Mutating a nanobody against an archaeal ArsR regulator

The target is an archaeal ArsR family transcriptional regulator, or possibly one domain of it: MSLSIVEVLEKNGPMTDIDLLKELKSNLGEVSFRELNRELMKLELAGILRVSRLTKGKRHVELIGIR

The starting nanobody, numbered sequentially along its chain, is: QVQLQESGGGLVEAGGSLRLSCLGSGLSFMTWMQGWFRQAPGKEREFVASILETQIRWNYADSVKGRFTISRDNAKNTVYLQMSSLKPEDTAVYYCAGINPKDMIVWGQGTQVTVSS

Backbone model:
């Protein structure tokens, strides 16, 4: 799943976690917010992406920079 | 089995400082990626800081840049979070985190930090 997250963000640019989940479901089938959030936290630890807060409980996801 | 144990939390006045420690056991992957998350009541757990596998790169949430410093003492198998210029909005349970060899996130039990105004 982590590779798919990076690929979606490379293709689409920064996006909300809600839109990211929608794209992942389209590509991978059933994906839960719980699974997405766990993978996002792993990618944050690795310094691959940034998750920031928006209004109404939405979060913004963007790549930091991957070599 | 990898285990993480946080310490150093407590009650502190706004503007104060606190150092959190995260002692790891089962250590070979703990030199890779380690960091801190925090969770305030009624909110989602959020990223605070990480120290990367090379130990020459650090990543911080924007809300803590310039105030918090992550560091690692390999001889003690311990990751630190030095917190300065603390604000009431820093009040949360702070969790140490790492990635195990099975690519799973490992959490500590958490340590409470309370910043009074």
């Amino acid at each position: 799943m982590s590779l798919s997250i990076v690929e979606v963000l490379e293709k689409n640019g920064p996006m909300t976690d809600i839109d990211l989940l929608k794209e992942l479901k389209s590509n991978l089938g059933e994906v839960s917010f719980r699974e997405l959030n766990r993978e996002l936290m792993k990618l944050e630890l690795a310094g691959i992406l940034r998750v920031s807060r928006l209004t109404k409980g939405k979060r913004h996801v963007e790549l930091i920079g991957i070599r | 089995q990898v285990q993480l144990q946080e310490s150093g939390g407590g009650l502190v006045e706004a503007g104060g400082s606190l150092r959190l420690s995260c002692l790891g056991s089962g250590l070979s992957f703990m030199t890779w990626m380690q960091g801190w998350f925090r969770q305030a009541p009624g909110k989602e757990r959020e990223f605070v800081a990480s120290i990367l596998e090379t130990q020459i790169r650090w990543n911080y949430a924007d809300s803590v840049k310039g105030r918090f410093t992550i560091s690692r003492d390999n001889a003690k198998n311990t990751v630190y979070l030095q917190m300065s210029s603390l604000k009431p909005e820093d009040t949360a349970v702070y969790y140490c985190a790492g990635i195990n060899p099975k690519d799973m996130i490992v959490w500590g039990q958490g340590t409470q930090v309370t910043v009074s105004s």

Every structure and effect here comes from comparing computed complexes, and none is measured.

Is D103E+I105D predicted to be good or bad for binding? Bad, compared with the starting design, which serves as the template until a mutant beats it. In the binder's CDR3, D103 forms a salt bridge and a backbone hydrogen bond with target K42, while I105 rests against target M41 and K42. The mutant has no reliable placement on the target. A charge beside the oily methionine may be the problem, though the longer acid at 103 could contribute.

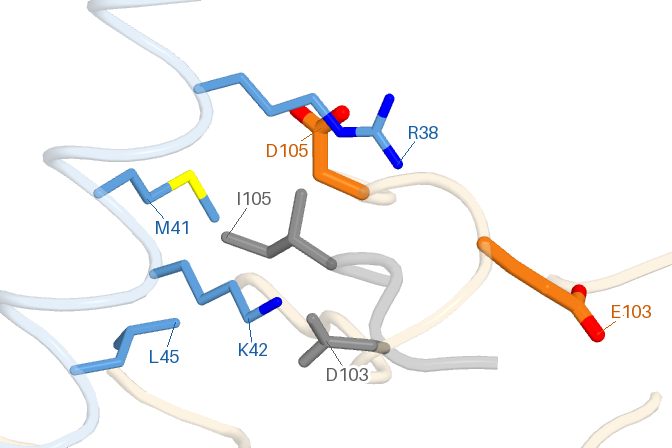
I105D+D103E near target R38, M41, K42 and L45, with old side chains in gray, new ones in orange and target residues in blue. Throughout, dashed lines are the polar contacts of just the one model drawn; the description keeps to bonds found in a majority of the models.

Would S50I+N59S+I99T+D103S be expected to hold the target more firmly than the template does? No, far less firmly. In CDR2, binder S50 hydrogen-bonds to the backbone of target L45, and N59 grazes target E44, G47 and I64. In CDR3, I99 lies against target K42 and L45. Isoleucine lacks serine's hydroxyl, threonine offers less nonpolar surface than isoleucine, and S103 cannot form a salt bridge. Any of these could explain why no convincing complex emerges.

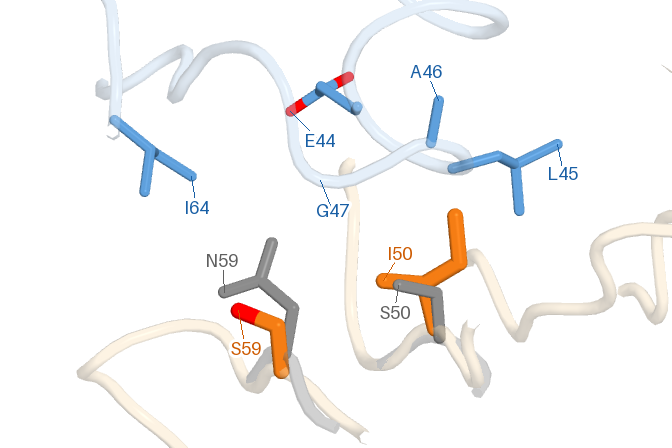
S50I and N59S, laid onto the template's pose, with target E44, L45, A46, G47 and I64.

How does G35S+N59Y+D103G+I105P change the predicted affinity? It lowers it sharply. Binder G35, in CDR1, just brushes target L45, so a side chain there may crowd it. The mutant also enlarges binder position 59, removes the acid facing target K42 and puts a backbone-constraining proline beside target M41. Its position on the target becomes uncertain, and the four effects cannot be separated.

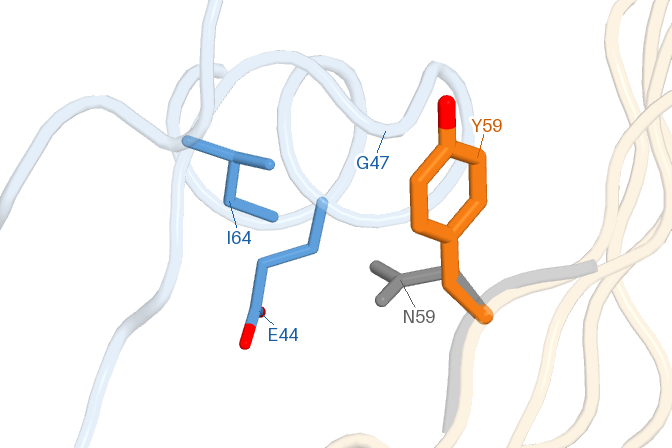
N59Y, laid onto the template's pose, with target E44, G47 and I64.

Does N59M+I105Q impair modelled binding? Yes, severely, leaving no dependable bound arrangement. Methionine replaces a binder asparagine that makes only glancing contact, while glutamine puts a polar amide where I105 covers target M41 and K42. Losing that hydrophobic cover is a plausible cause, but N59M may share the blame.

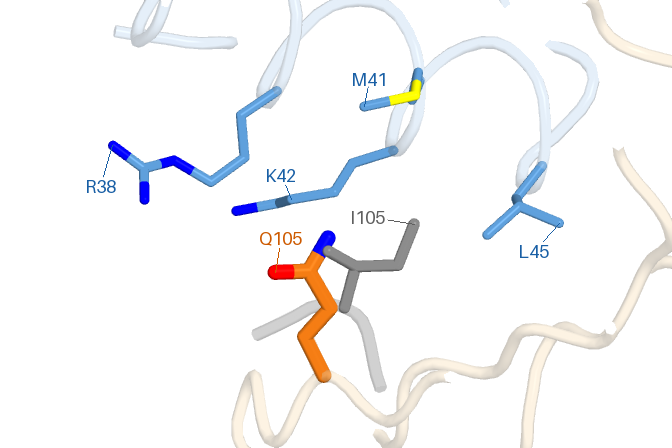
I105Q, laid onto the template's pose, with target R38, M41, K42 and L45.

Is I99L predicted to weaken or strengthen the association? It strengthens it, and this mutant becomes the template. Binder I99 rests on target K42 and L45, whereas leucine keeps only L45. Elsewhere, binder framework residue R45 settles against target M41, and binder K43 approaches the similarly charged target R53. These contacts do not clearly explain the gain. Leucine branches farther from the backbone than isoleucine, which may allow a more comfortable fit against the target helix.

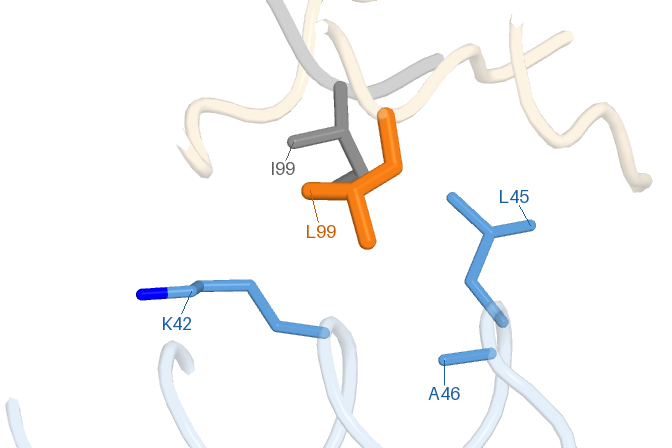
I99L with target K42, L45 and A46.

Good or bad for predicted binding: Q34T+L99W? Very bad. In the template, binder Q34 in CDR1 skims target L45, and L99 sits against the same residue. The mutant cannot be placed with any certainty. Tryptophan is hydrophobic too, but its rigid double ring may be too large for this spot, and the shorter, branched T34 could also matter.

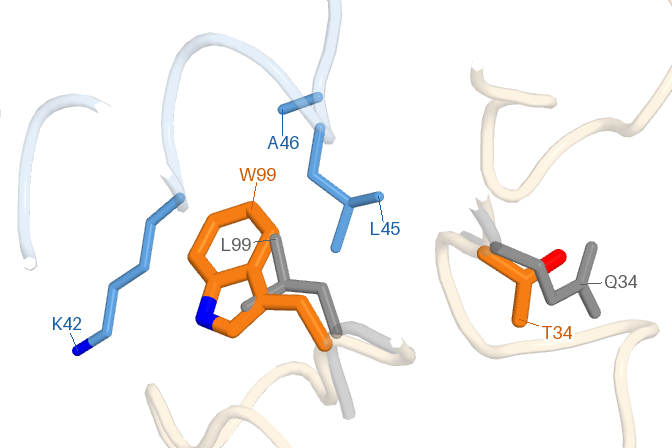
L99W+Q34T with target K42, L45 and A46.

Should G98H+I105K leave the target more firmly bound than the template does? No, the prediction is a much looser hold, with no clear binding geometry. Histidine adds a ring where the binder's CDR3 glycine lightly meets target L45. Lysine replaces the isoleucine lying on target M41 and K42, bringing positive charge toward a residue that is already positive. Crowding and repulsion are both reasonable suspects.

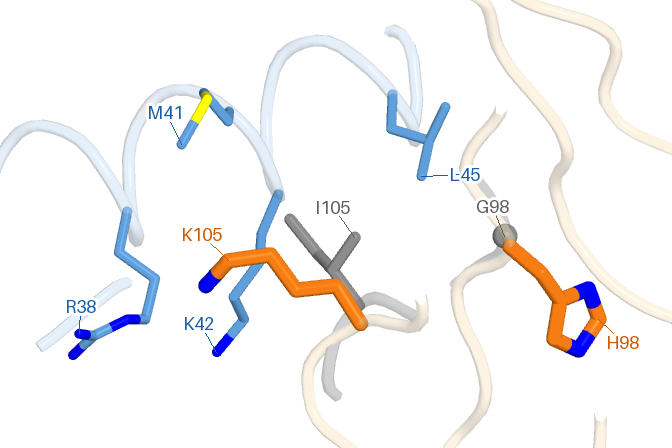
I105K+G98H, laid onto the template's pose, with target R38, M41, K42 and L45.

What does R57Y do to the computed affinity? It lowers it. Neither arginine nor tyrosine at this CDR2 position keeps a consistent contact with the target, so the effect appears indirect. Binder M33 gains contact with target L45, but binder R45 leaves target M41 and binder L52 leaves target A46. The mutation may shift how the nanobody sits, costing more packing than it adds.

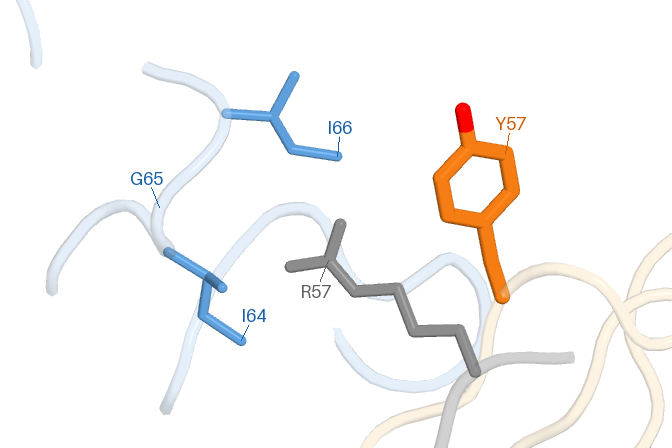
R57Y with target I64, G65 and I66.

Is L52F+N59R+L99E+I105V expected to impair binding? Yes, heavily, and no trustworthy complex is found. In the template, binder L52 covers target A46, L99 covers L45, and I105 covers M41 and K42. The mutations make the first bulkier, the second charged and the third smaller, while adding a long arginine near target G47 and I64. Glutamate against target L45 looks especially costly, though it is not tested alone.

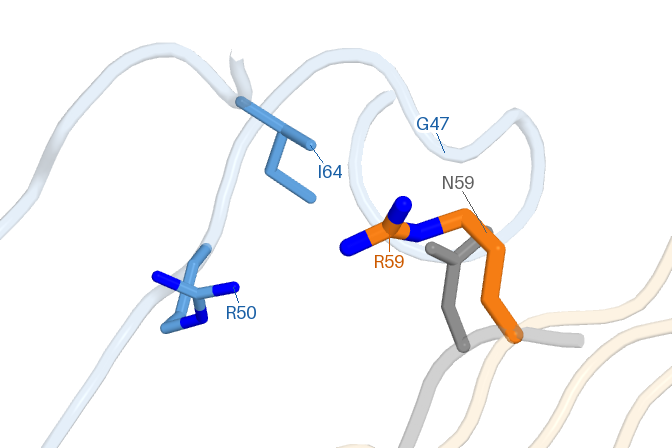
N59R with target G47, R50 and I64.

Does G35A+N59Y weaken or strengthen the modelled association? It weakens it greatly. Both original binder residues make only faint contact, G35 with target L45 and N59 with target G47 and I64. With both enlarged, the nanobody has no settled place on the target. A light contact may therefore mark a tight space with little room to fill, although either mutation could be responsible.

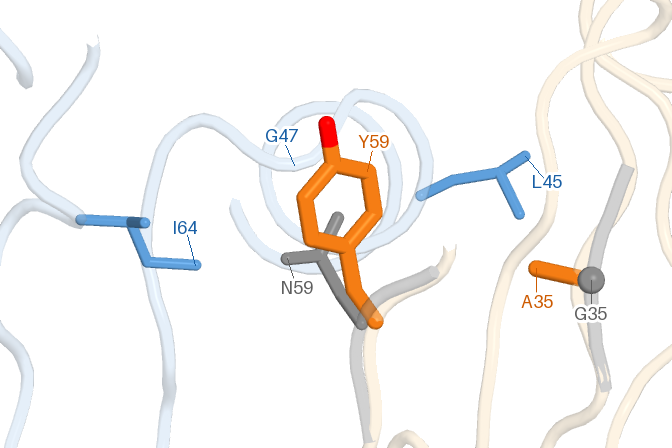
N59Y+G35A, laid onto the template's pose, with target L45, G47 and I64.

Is A97Y+G98W good or bad for computed binding? Very bad. These small neighbors at the start of the binder's CDR3 both lightly touch target L45 in the template. With aromatic rings in their place, the binding arrangement is unresolved. The rings may fill the space that the target leucine needs, or distort the base of the loop.

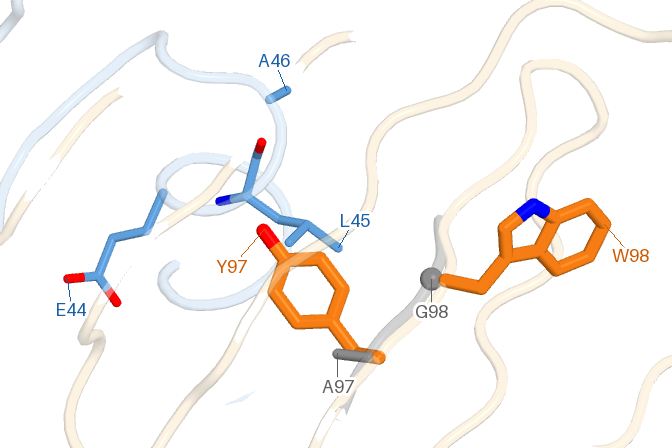
A97Y+G98W, laid onto the template's pose, with target E44, L45 and A46.

Is the target predicted to be held more firmly with G35Y+R57E? No, much less firmly, and without a credible docked position. Tyrosine adds a large ring at the binder glycine beside target L45, while glutamate reverses the charge at a position with no lasting target contact. A clash at 35 would fit the earlier losses with serine and alanine there. However, R57Y shows that position 57 can matter by itself.

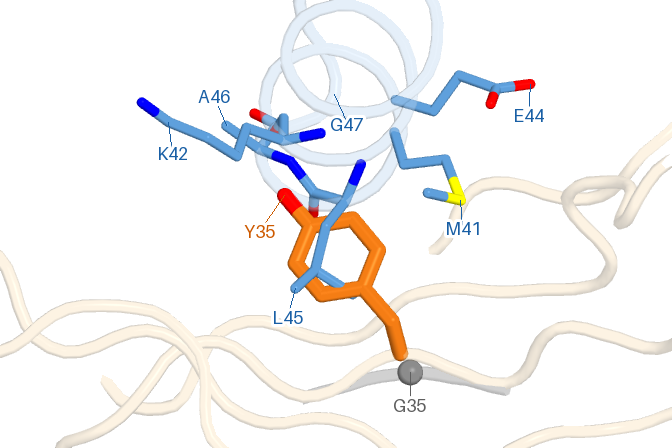
G35Y, laid onto the template's pose, with target M41, K42, E44, L45, A46 and G47.

How does S28T+M33A alter the expected affinity? It raises it, and both CDR1 mutations join I99L in the template. Binder position 28 makes no regular target contact before or after. M33 rests on target A46, whereas alanine only grazes L45 and A46. Binder W32 and L99 now reach target A46, and binder S50 gains a hydrogen bond to the backbone of target E44. The smaller residue seems to let its neighbors move closer. Meanwhile, binder K43 moves away from target R53, binder R45 leaves target M41, and the salt bridge from binder D103 to target K42 disappears.

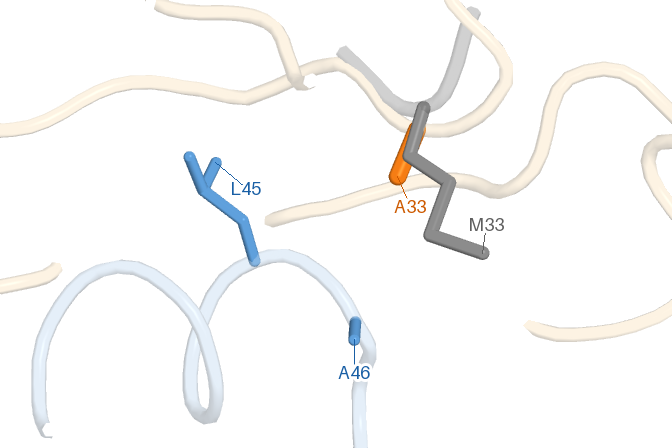
M33A with target L45 and A46.

Does A33M impair predicted binding? Yes, greatly. This reversal keeps T28, so it isolates the value of alanine at binder position 33. Methionine presses on target L45 and A46, and the D103 salt bridge returns. Yet binder W32 loses target A46, binder I105 loses target L45, and binder S50 loses its bond to the target E44 backbone. The long side chain apparently props the surfaces apart, and the salt bridge does not compensate.

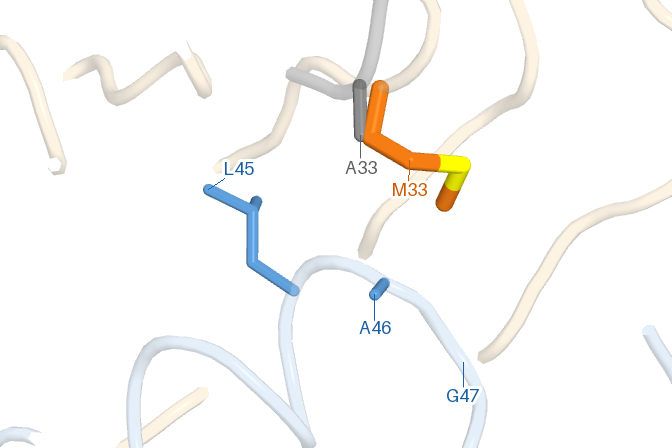
A33M with target L45, A46 and G47.

Would A97G+L99M be expected to weaken or strengthen the association? Weaken it, by a wide margin. Binder A97 now sits against target L45, which glycine hardly reaches. Binder L99 spans target K42, L45 and A46, but methionine keeps only K42 and A46. Although binder A33 moves onto L45, the W32 contact with target A46 and the S50 bond to target E44 are lost. Both mutations withdraw packing from L45, suggesting that a snug enclosure of this leucine matters.

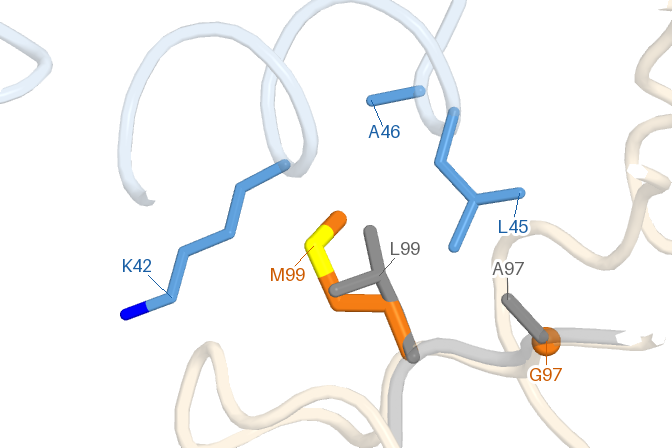
L99M+A97G with target K42, L45 and A46.

Good or bad for modelled binding: D103N? Neither, as it performs about like the template, which keeps D103. Aspartate and asparagine both make the backbone hydrogen bond with target K42. The salt bridge is already absent from this template, which probably explains why removing the binder's charge here makes little difference.

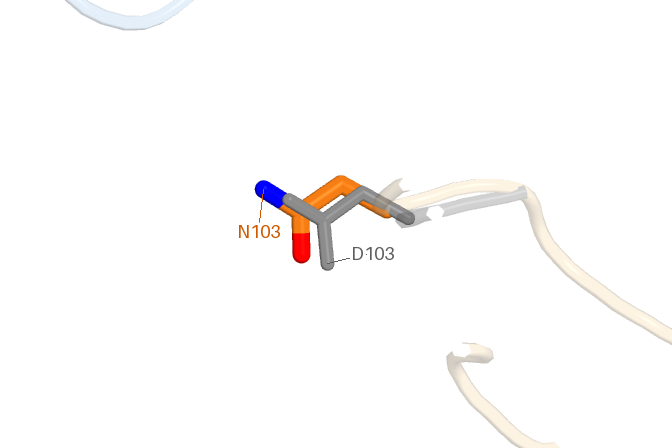
D103N, with no target residue near enough to be drawn.

Is Q34R+I56G+W58T+D103N predicted to grip the target more firmly than the template does? Yes, more firmly, and all four mutations are kept. Binder R34 skims target L45 just as glutamine does, and N103 preserves the backbone bond with target K42. CDR2 positions 56 and 58 have no persistent target contact in either form. Since D103N alone is about neutral, the benefit probably involves the other mutations, perhaps through loop shape, but the contacts do not explain it.

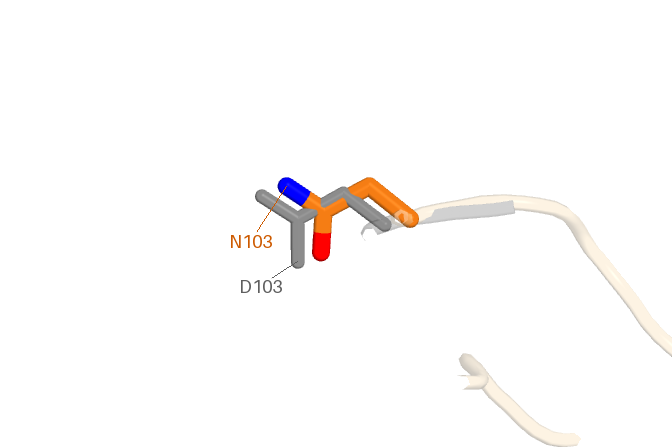
D103N, shown without target residues because none lies close enough.

The best design overall carries S28T+M33A+Q34R+I56G+W58T+I99L+D103N and is predicted to bind far better than the starting nanobody, with a confidently modelled interface: QVQLQESGGGLVEAGGSLRLSCLGSGLTFMTWARGWFRQAPGKEREFVASILETQGRTNYADSVKGRFTISRDNAKNTVYLQMSSLKPEDTAVYYCAGLNPKNMIVWGQGTQVTVSS

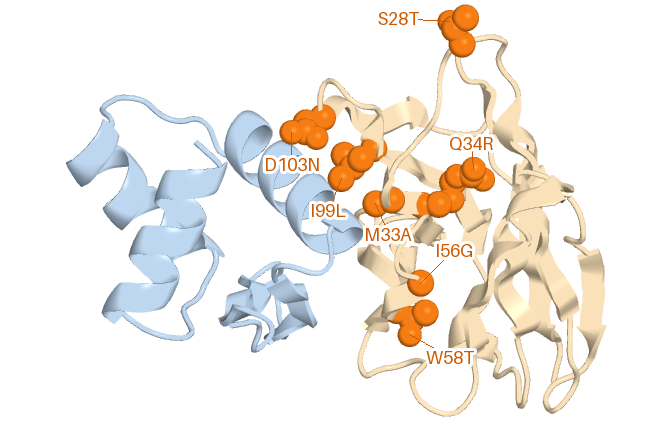
The whole final complex, with the target in pale blue, the binder in pale orange and side chains that differ from the start as orange spheres.

What does this target want from a binder? The predictions favor a close, mostly hydrophobic fit around its helical residues M41, K42, E44, L45 and A46. Binder F37, S50, A97, L99 and I105 surround target L45. Binder F37, I105 and W107 cover target M41, binder F47 rests on target E44, and binder W32, L52 and L99 meet target A46. The best-supported choices are leucine at binder position 99 and alanine at 33, whose small size seems to let the other contacts form.

Among polar contacts, the predictions favor keeping binder S50 for its hydrogen bonds to the target backbone at E44 and L45. Binder position 103 bonds to target K42 through a backbone contact and accepts aspartate or asparagine. At the edge, binder N59 rests on target I64 and binder E46 pairs with target R53, while binder K43 and K65 remain near the like charges of target R53 and R50.

The predictions disfavor methionine at binder position 33 and tyrosine at 57. They also argue against adding bulk at 35, 97 or 98, putting large rings or charges at 99, and replacing S50, N59 or I105, although those warnings all come from mutants with several mutations.